The starting design is a 75-residue minibinder that lays its second helix, the end of its first helix and the loop between them against a winged helix-turn-helix domain-containing protein from Thermus scotoductus.

Target sequence: ARLRRGEVRPRRVEVGEVVLEVEARRVLKGSLPIGLTAKEYQVLELLVLNRGRVFSKDEILERIWGPGYEGESNLVEVYVKNLRKKLGEEVIETIRGLGYRVPG

Starting design: MKISEEEFKKAFEKFVEEFIKDQDDTPVKKLTDDIFRIIVEDLRDDLGVKLSSKKIDEYAKLMKEEWLEYLEENQ

Predicted structure:
Amino acid sequence: ARLRRGEVRPRRVEVGEVVLEVEARRVLKGSLPIGLTAKEYQVLELLVLNRGRVFSKDEILERIWGPGYEGESNLVEVYVKNLRKKLGEEVIETIRGLGYRVPG
Amino acid sequence: MKISEEEFKKAFEKFVEEFIKDQDDTPVKKLTDDIFRIIVEDLRDDLGVKLSSKKIDEYAKLMKEEWLEYLEENQ
Repeated sequence: ARLRRGEVRPRRVEVGEVVLEVEARRVLKGSLPIGLTAKEYQVLELLVLNRGRVFSKDEILERIWGPGYEGESNLVEVYVKNLRKKLGEEVIETIRGLGYRVPG
Repeated sequence: MKISEEEFKKAFEKFVEEFIKDQDDTPVKKLTDDIFRIIVEDLRDDLGVKLSSKKIDEYAKLMKEEWLEYLEENQ
């Protein structure tokens, strides 16, 4: 069946001009495909699929890079800055003292 | 998918140019040597090239040096 009872798995999620095609692991800004590295995509996907939720740098680090990188959470700041440069400054919010969020 | 180390060097140089522009206002103390190593490892994995641990260290050091040189010249 094309629909499942009580649950929809998004094929496409839109945040402003940014479109995430989840199954294809593809990102567009407007209609323009935007090339992301695998880690850039994974960070964006985490935030987009949980829009409205604040993720700390340590939480993003552990989820995307796994255990073993404790103390290196500034790595996450690098990847968020890359994403903002590619997709727009407003795509990801900084929640001062707490972490990052894609607006809900 | 695999690329040669020669092809990796070209991609790395372009990646570093973009990194410098993107991180031109990032405080020096925020990015440790380990962070640069991890970034190079991520690029290695993204491009599918085999690099020894020694090569990873060399690329990470080069990336950091170029970033610091840019910051010193443009601060």

Binder I35, I38 and I39 gather around target L75, while binder Q23 and L31 rest on target V78. Polar contacts flank this patch: binder D25 and K30 form salt bridges with target K81 and E77, respectively, and binder D42 hydrogen-bonds to target W65 and Y79. All structures and binding outcomes here are computational estimates, and none has been measured.

Each mutant is built on and compared with the reference, meaning the best design so far. Residues belong to the binder unless marked as the target's.

T26M/I35V alters a loop threonine hydrogen-bonded to target K81 and a helix 2 isoleucine packed against target E72, N74 and L75. Relative to the reference, the mutant is predicted to be a much poorer binder. M26 only grazes target E77, V35 no longer reaches target N74, and L31 leaves target V78. Either the missing hydroxyl or the smaller side chain at 35 could be responsible.

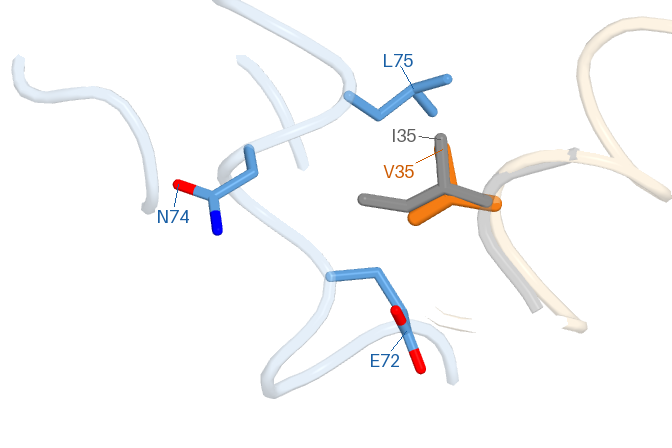
I35V beside target E72, N74 and L75, with the old side chain gray, the new one orange and target residues blue. Only one of the repeated predictions is pictured each time, with dashes for its possible hydrogen bonds; some don't hold up in repeat predictions, and the text doesn't count them.

D22E/D25E/E41D changes the lengths of three acidic side chains: D22 lies against target K85, D25 pairs with target K81, and E41 brushes target Y69. In this mutant, the modelled hold on the target is weaker. E22 still meets target K85, but E25 and D41 have no stable partner, and the bridge from K30 to target E77 disappears. New contacts from T26 and V28 apparently cannot offset the lost salt bridges, which depend on reach as well as charge.

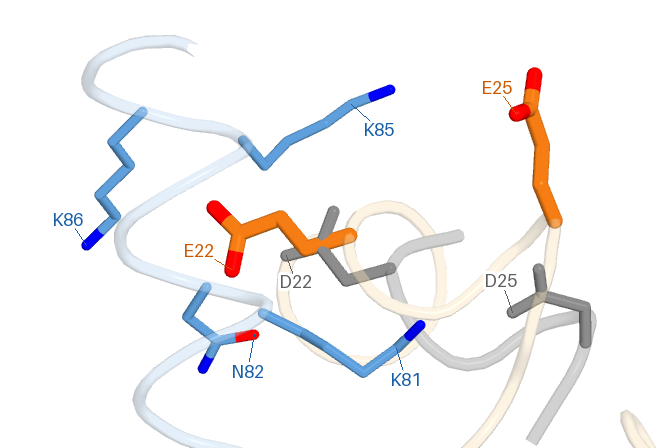
D22E and D25E with target K81, N82, K85 and K86.

D25L/I35E replaces the loop's partner for target K81 and the isoleucine beside target L75. Compared with the reference, it is predicted to reduce affinity sharply. No reliable binding arrangement emerges. Leucine cannot form a salt bridge, and glutamate would bring charge to a nonpolar patch near acidic target E72, so both replacements are plausible liabilities.

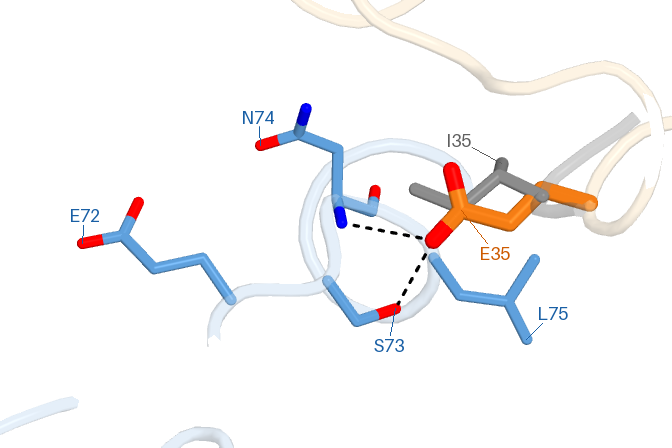
I35E with target E72, S73, N74 and L75.

D22I/Q23F/D46S changes two helix 1 residues, which touch target K85 and V78, and a helix 2 aspartate that contacts target T37 and hydrogen-bonds to the backbone of target A38. The computed result is a better binder, which becomes the reference. I22 packs against target K81 and K85 and makes a backbone hydrogen bond to the former, while F23 spans target V78, K81 and N82. S46 keeps the aspartate's contacts, and D42 gains a hydrogen bond to target T37. Covering the valine and the lysines' hydrocarbon stems probably helps, although no replacement is tested alone.

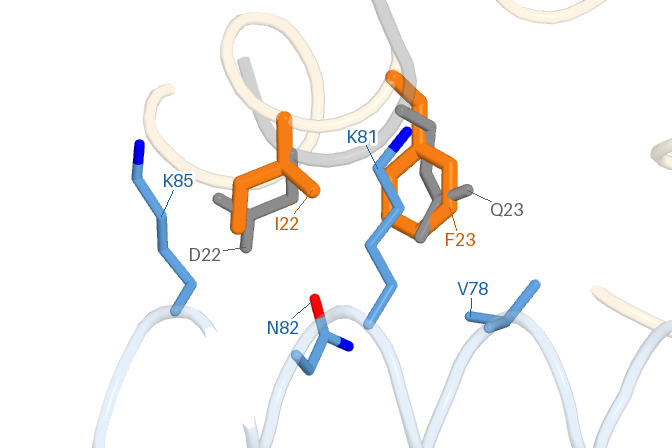
Q23F and D22I with target V78, K81, N82 and K85.

In L31F/T32S/I35Y, the original loop residues skim target V78 and rest on target E72, and I35 contacts target E72, N74 and L75. The mutant's predicted hold is far weaker. F31 lies on target N74, S32 stays on target E72, and Y35 meets target L75 and V78. The backbone hydrogen bonds from I22 to target K81 and from K30 to target N74 vanish, suggesting that the added rings disturb the fit.

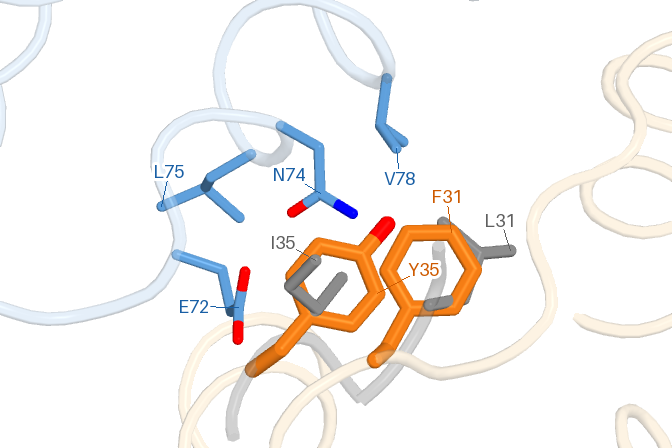
I35Y and L31F with target E72, N74, L75 and V78.

I22V/L31K shortens the residue lying on target K81 and K85 and puts a charge in the loop where leucine grazes target V78. It is expected to lower affinity greatly. The binder shifts, with V22 now on target V78, K81 and N82, and K31 scarcely reaching target E72. D25 loses its salt bridge to target K81. Nonpolar side chains of sufficient length may help keep this end in register.

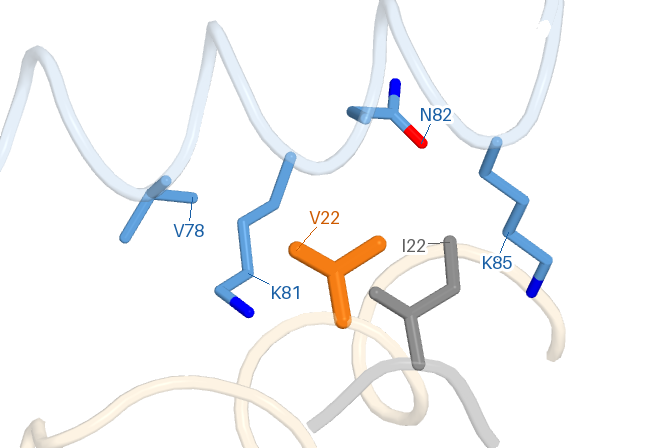
I22V with target V78, K81, N82 and K85.

I35T/D42G alters two helix 2 residues: I35 sits on target E72, N74 and L75, and D42 hydrogen-bonds to target T37 and Y79 and the backbone of target A38 and K39. The mutant is modelled as a much poorer binder and has no dependable docked position. Glycine removes the carboxylate behind that network and may loosen the helix, while threonine offers less nonpolar surface.

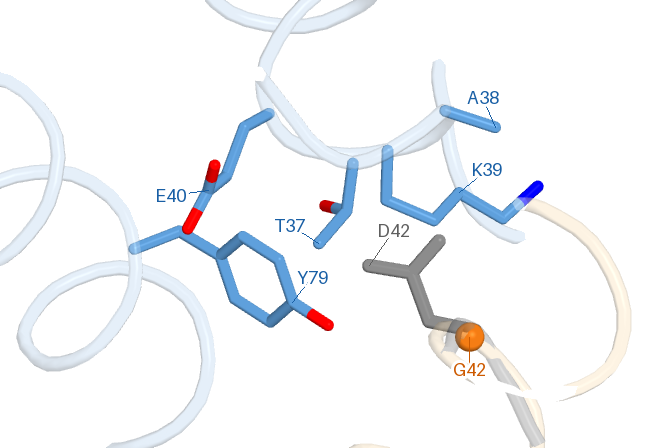
D42G, overlaid on the reference pose, with target T37, A38, K39, E40 and Y79.

F19L/I35R replaces a helix 1 ring in slight contact with target V78, together with the isoleucine on target L75. The computed hold is far weaker, and the binder cannot be placed with confidence. A long, charged arginine probably suits this compact nonpolar site poorly, though losing the ring could also affect the binder's own packing.

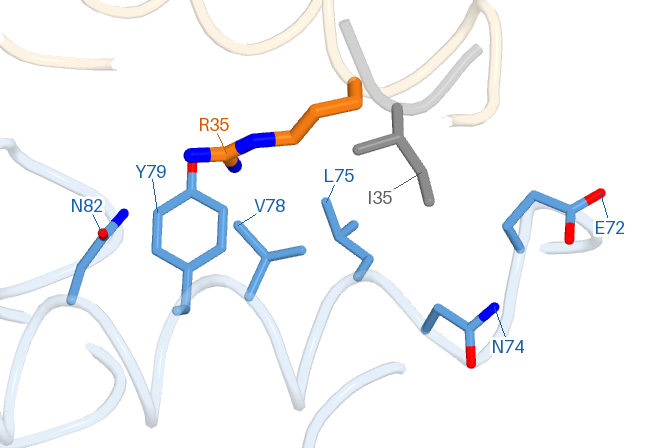
I35R, overlaid on the reference pose, with target E72, N74, L75, V78, Y79 and N82.

K2Y/L31M changes an N-terminal residue with no persistent target contact and the loop leucine that skims target V78. It is predicted to enhance affinity, and both replacements are carried forward. M31 now packs on target V78, while Y2 remains off the interface. Flexible, uncharged methionine may settle there more readily than phenylalanine or lysine, although an indirect effect of Y2 is possible.

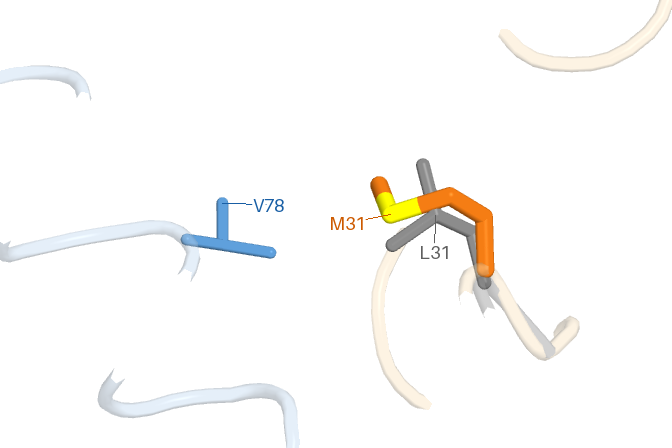
L31M with target V78.

I35Y/I38V/L43V acts along helix 2, where I35 contacts target N74 and L75, I38 contacts target W65, Y69 and L75, and L43 grazes target T37. The prediction is a much poorer binder. Y35 adds target E72 to its partners, V38 keeps those of isoleucine, and V43 loses touch. Elsewhere, M31, F23 and I39 part from target V78, N82 and Y79, respectively. Tyrosine's bulk may again be displacing neighbouring contacts.

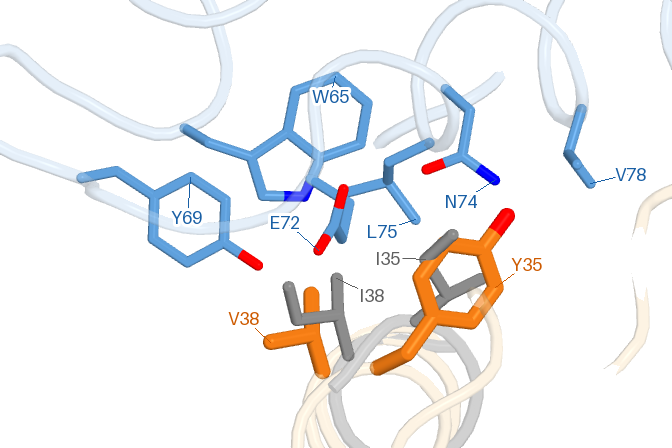
I35Y and I38V with target W65, Y69, E72, N74, L75 and V78.

I39W/S46F enlarges two helix 2 residues, one packed on target Y79 and the other touching target T37 and bonded to the backbone of target A38. The mutant's hold is expected to be far weaker. W39 spreads over target V78, Y79 and N82, and F46 over target L36 and T37. However, neither position 46 nor D42 now bonds to target A38, and D34 approaches the like charge of target E72. The extra packing seems to come at the expense of polar complementarity.

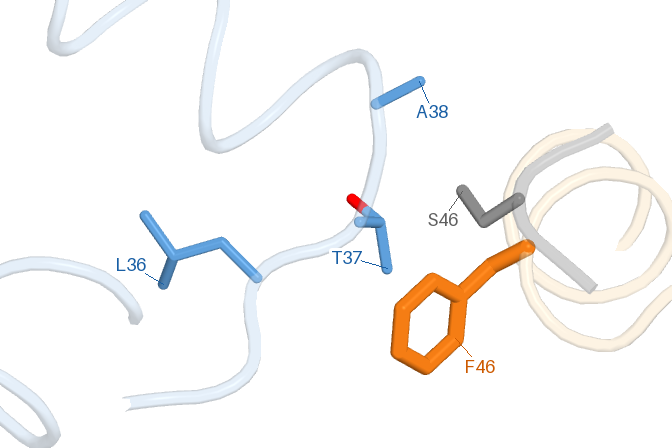
S46F with target L36, T37 and A38.

I20V/I38A trims a helix 1 residue without steady target contact and the isoleucine against target W65, Y69 and L75. It is predicted to enhance affinity and becomes the reference. V20 stays off the interface, binder A38 retains only target L75, and D34 gains a hydrogen bond to the backbone of target E72. Alanine may let helix 2 sit more favourably against that target loop, though V20 could contribute through the fold.

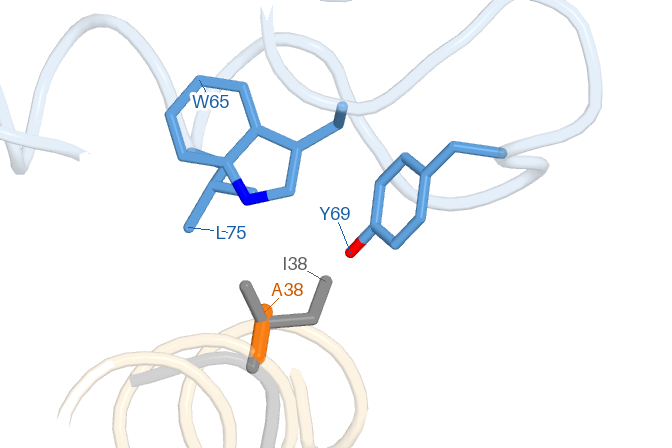
I38A with target W65, Y69 and L75.

I35T/S46A replaces the isoleucine on target N74 and L75 and the serine bonded to the backbone of target A38. The modelled outcome is a much poorer binder. T35 merely brushes target L75 and V78, A46 keeps target T37 but loses the hydrogen bond, and D34 releases the backbone of target E72. Weaker nonpolar packing and the missing serine hydroxyl may both count.

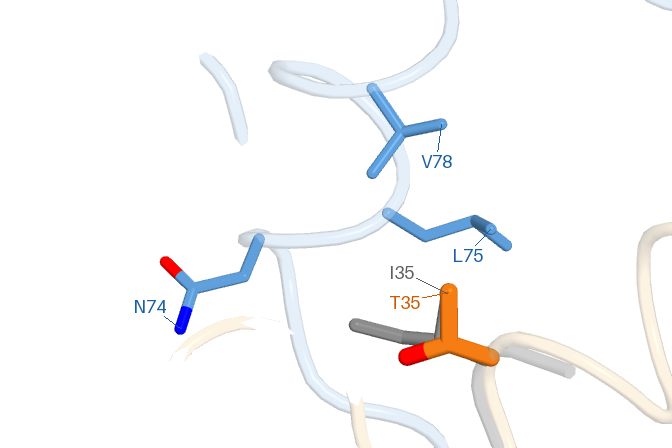
I35T with target N74, L75 and V78.

F23Y/K30Q modifies the ring on target V78, K81 and N82 and the loop lysine paired with target E77. The predicted hold is far weaker. Y23 hydrogen-bonds to target N82 and the backbone of target V78, but Q30 only skims target N74. D34 and I39 also lose their links to target E72 and Y79. The new hydrogen bonds probably do not repay the lost salt bridge and the cost of burying a hydroxyl.

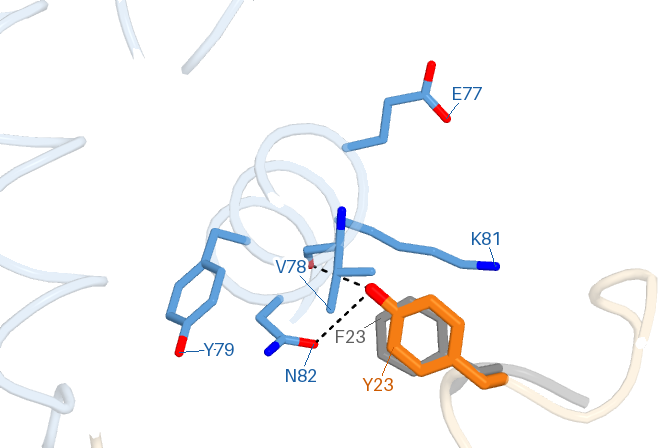
F23Y with target E77, V78, Y79, K81 and N82.

T26M/L71K changes a loop residue that now only grazes target K81 and a helix 3 residue with no stable target contact. It is predicted to leave affinity about the same, and the reference is retained. M26 and K71 remain similarly peripheral, although I22 loses its backbone hydrogen bond to target K81. This tolerance points toward I35V as the problem in the first mutant, with the caveat that T26 made a hydrogen bond in that background.

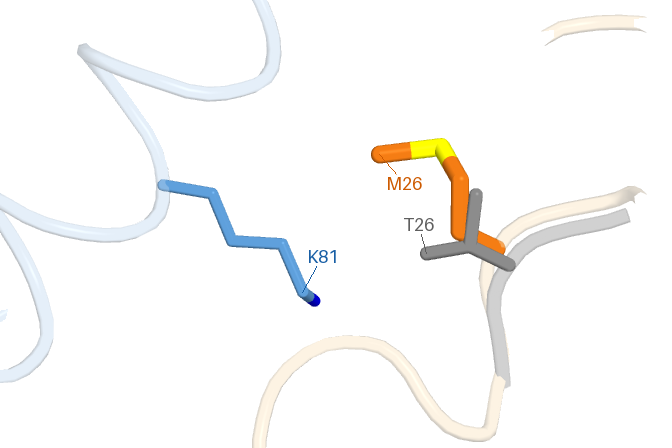
T26M with target K81.

I39M/D42Y replaces the isoleucine on target Y79 and the aspartate bonded to target T37, A38, K39 and Y79. The mutant is computed to be a much poorer binder, with no convincing bound arrangement. Tyrosine, like glycine, presumably cannot reproduce the compact carboxylate's hydrogen bonds, though methionine's share of the effect is unresolved.

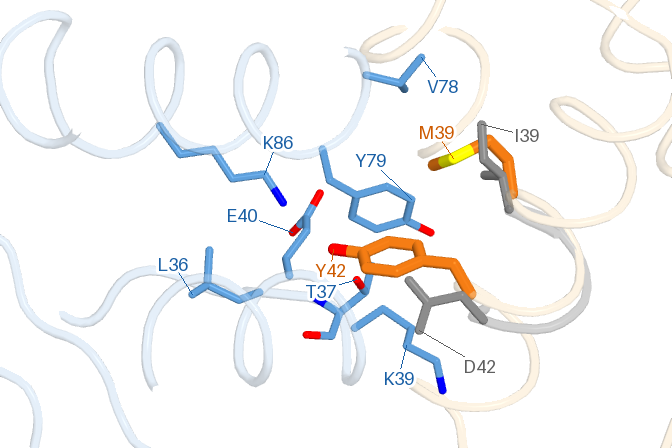
D42Y and I39M, overlaid on the reference pose, with target L36, T37, K39, E40, V78, Y79 and K86.

The best design overall carries K2Y/I20V/D22I/Q23F/L31M/I38A/D46S. Its interface is modelled with confidence, and it is predicted to bind far better than the starting design.

Final design: MYISEEEFKKAFEKFVEEFVKIFDDTPVKKMTDDIFRAIVEDLRDSLGVKLSSKKIDEYAKLMKEEWLEYLEENQ

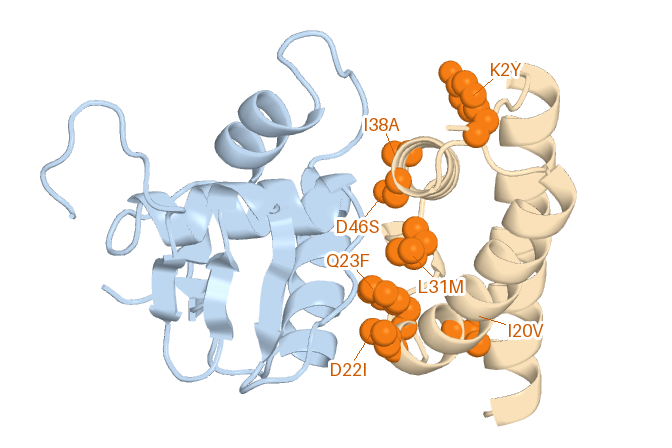
The final complex, with the target pale blue, the binder pale orange and side chains that differ from the start shown as orange spheres.

For this target, the predictions favor a closely fitted nonpolar centre: isoleucine at 35 on target N74 and L75, isoleucine at 39 on target Y79, alanine at 38, and methionine at 31 on target V78. They also favor I22 and F23 over the stretch from target V78 to K85. Around these, the preferred polar groups are D42 for target T37, Y79 and the nearby backbone, S46 for the backbone of target A38, and D34 for target Y69 and the backbone of target E72, with D25 and K30 bridging to target K81 and E77.

Because every mutant combines replacements, these preferences are inferences. The most consistent concerns position 35, where every mutant with a smaller, polar, charged or aromatic residue is predicted to bind much more weakly. The predictions also argue against replacing D42, removing either salt bridge, or adding bulky rings at 31, 39 and 46, even where those rings make new contacts.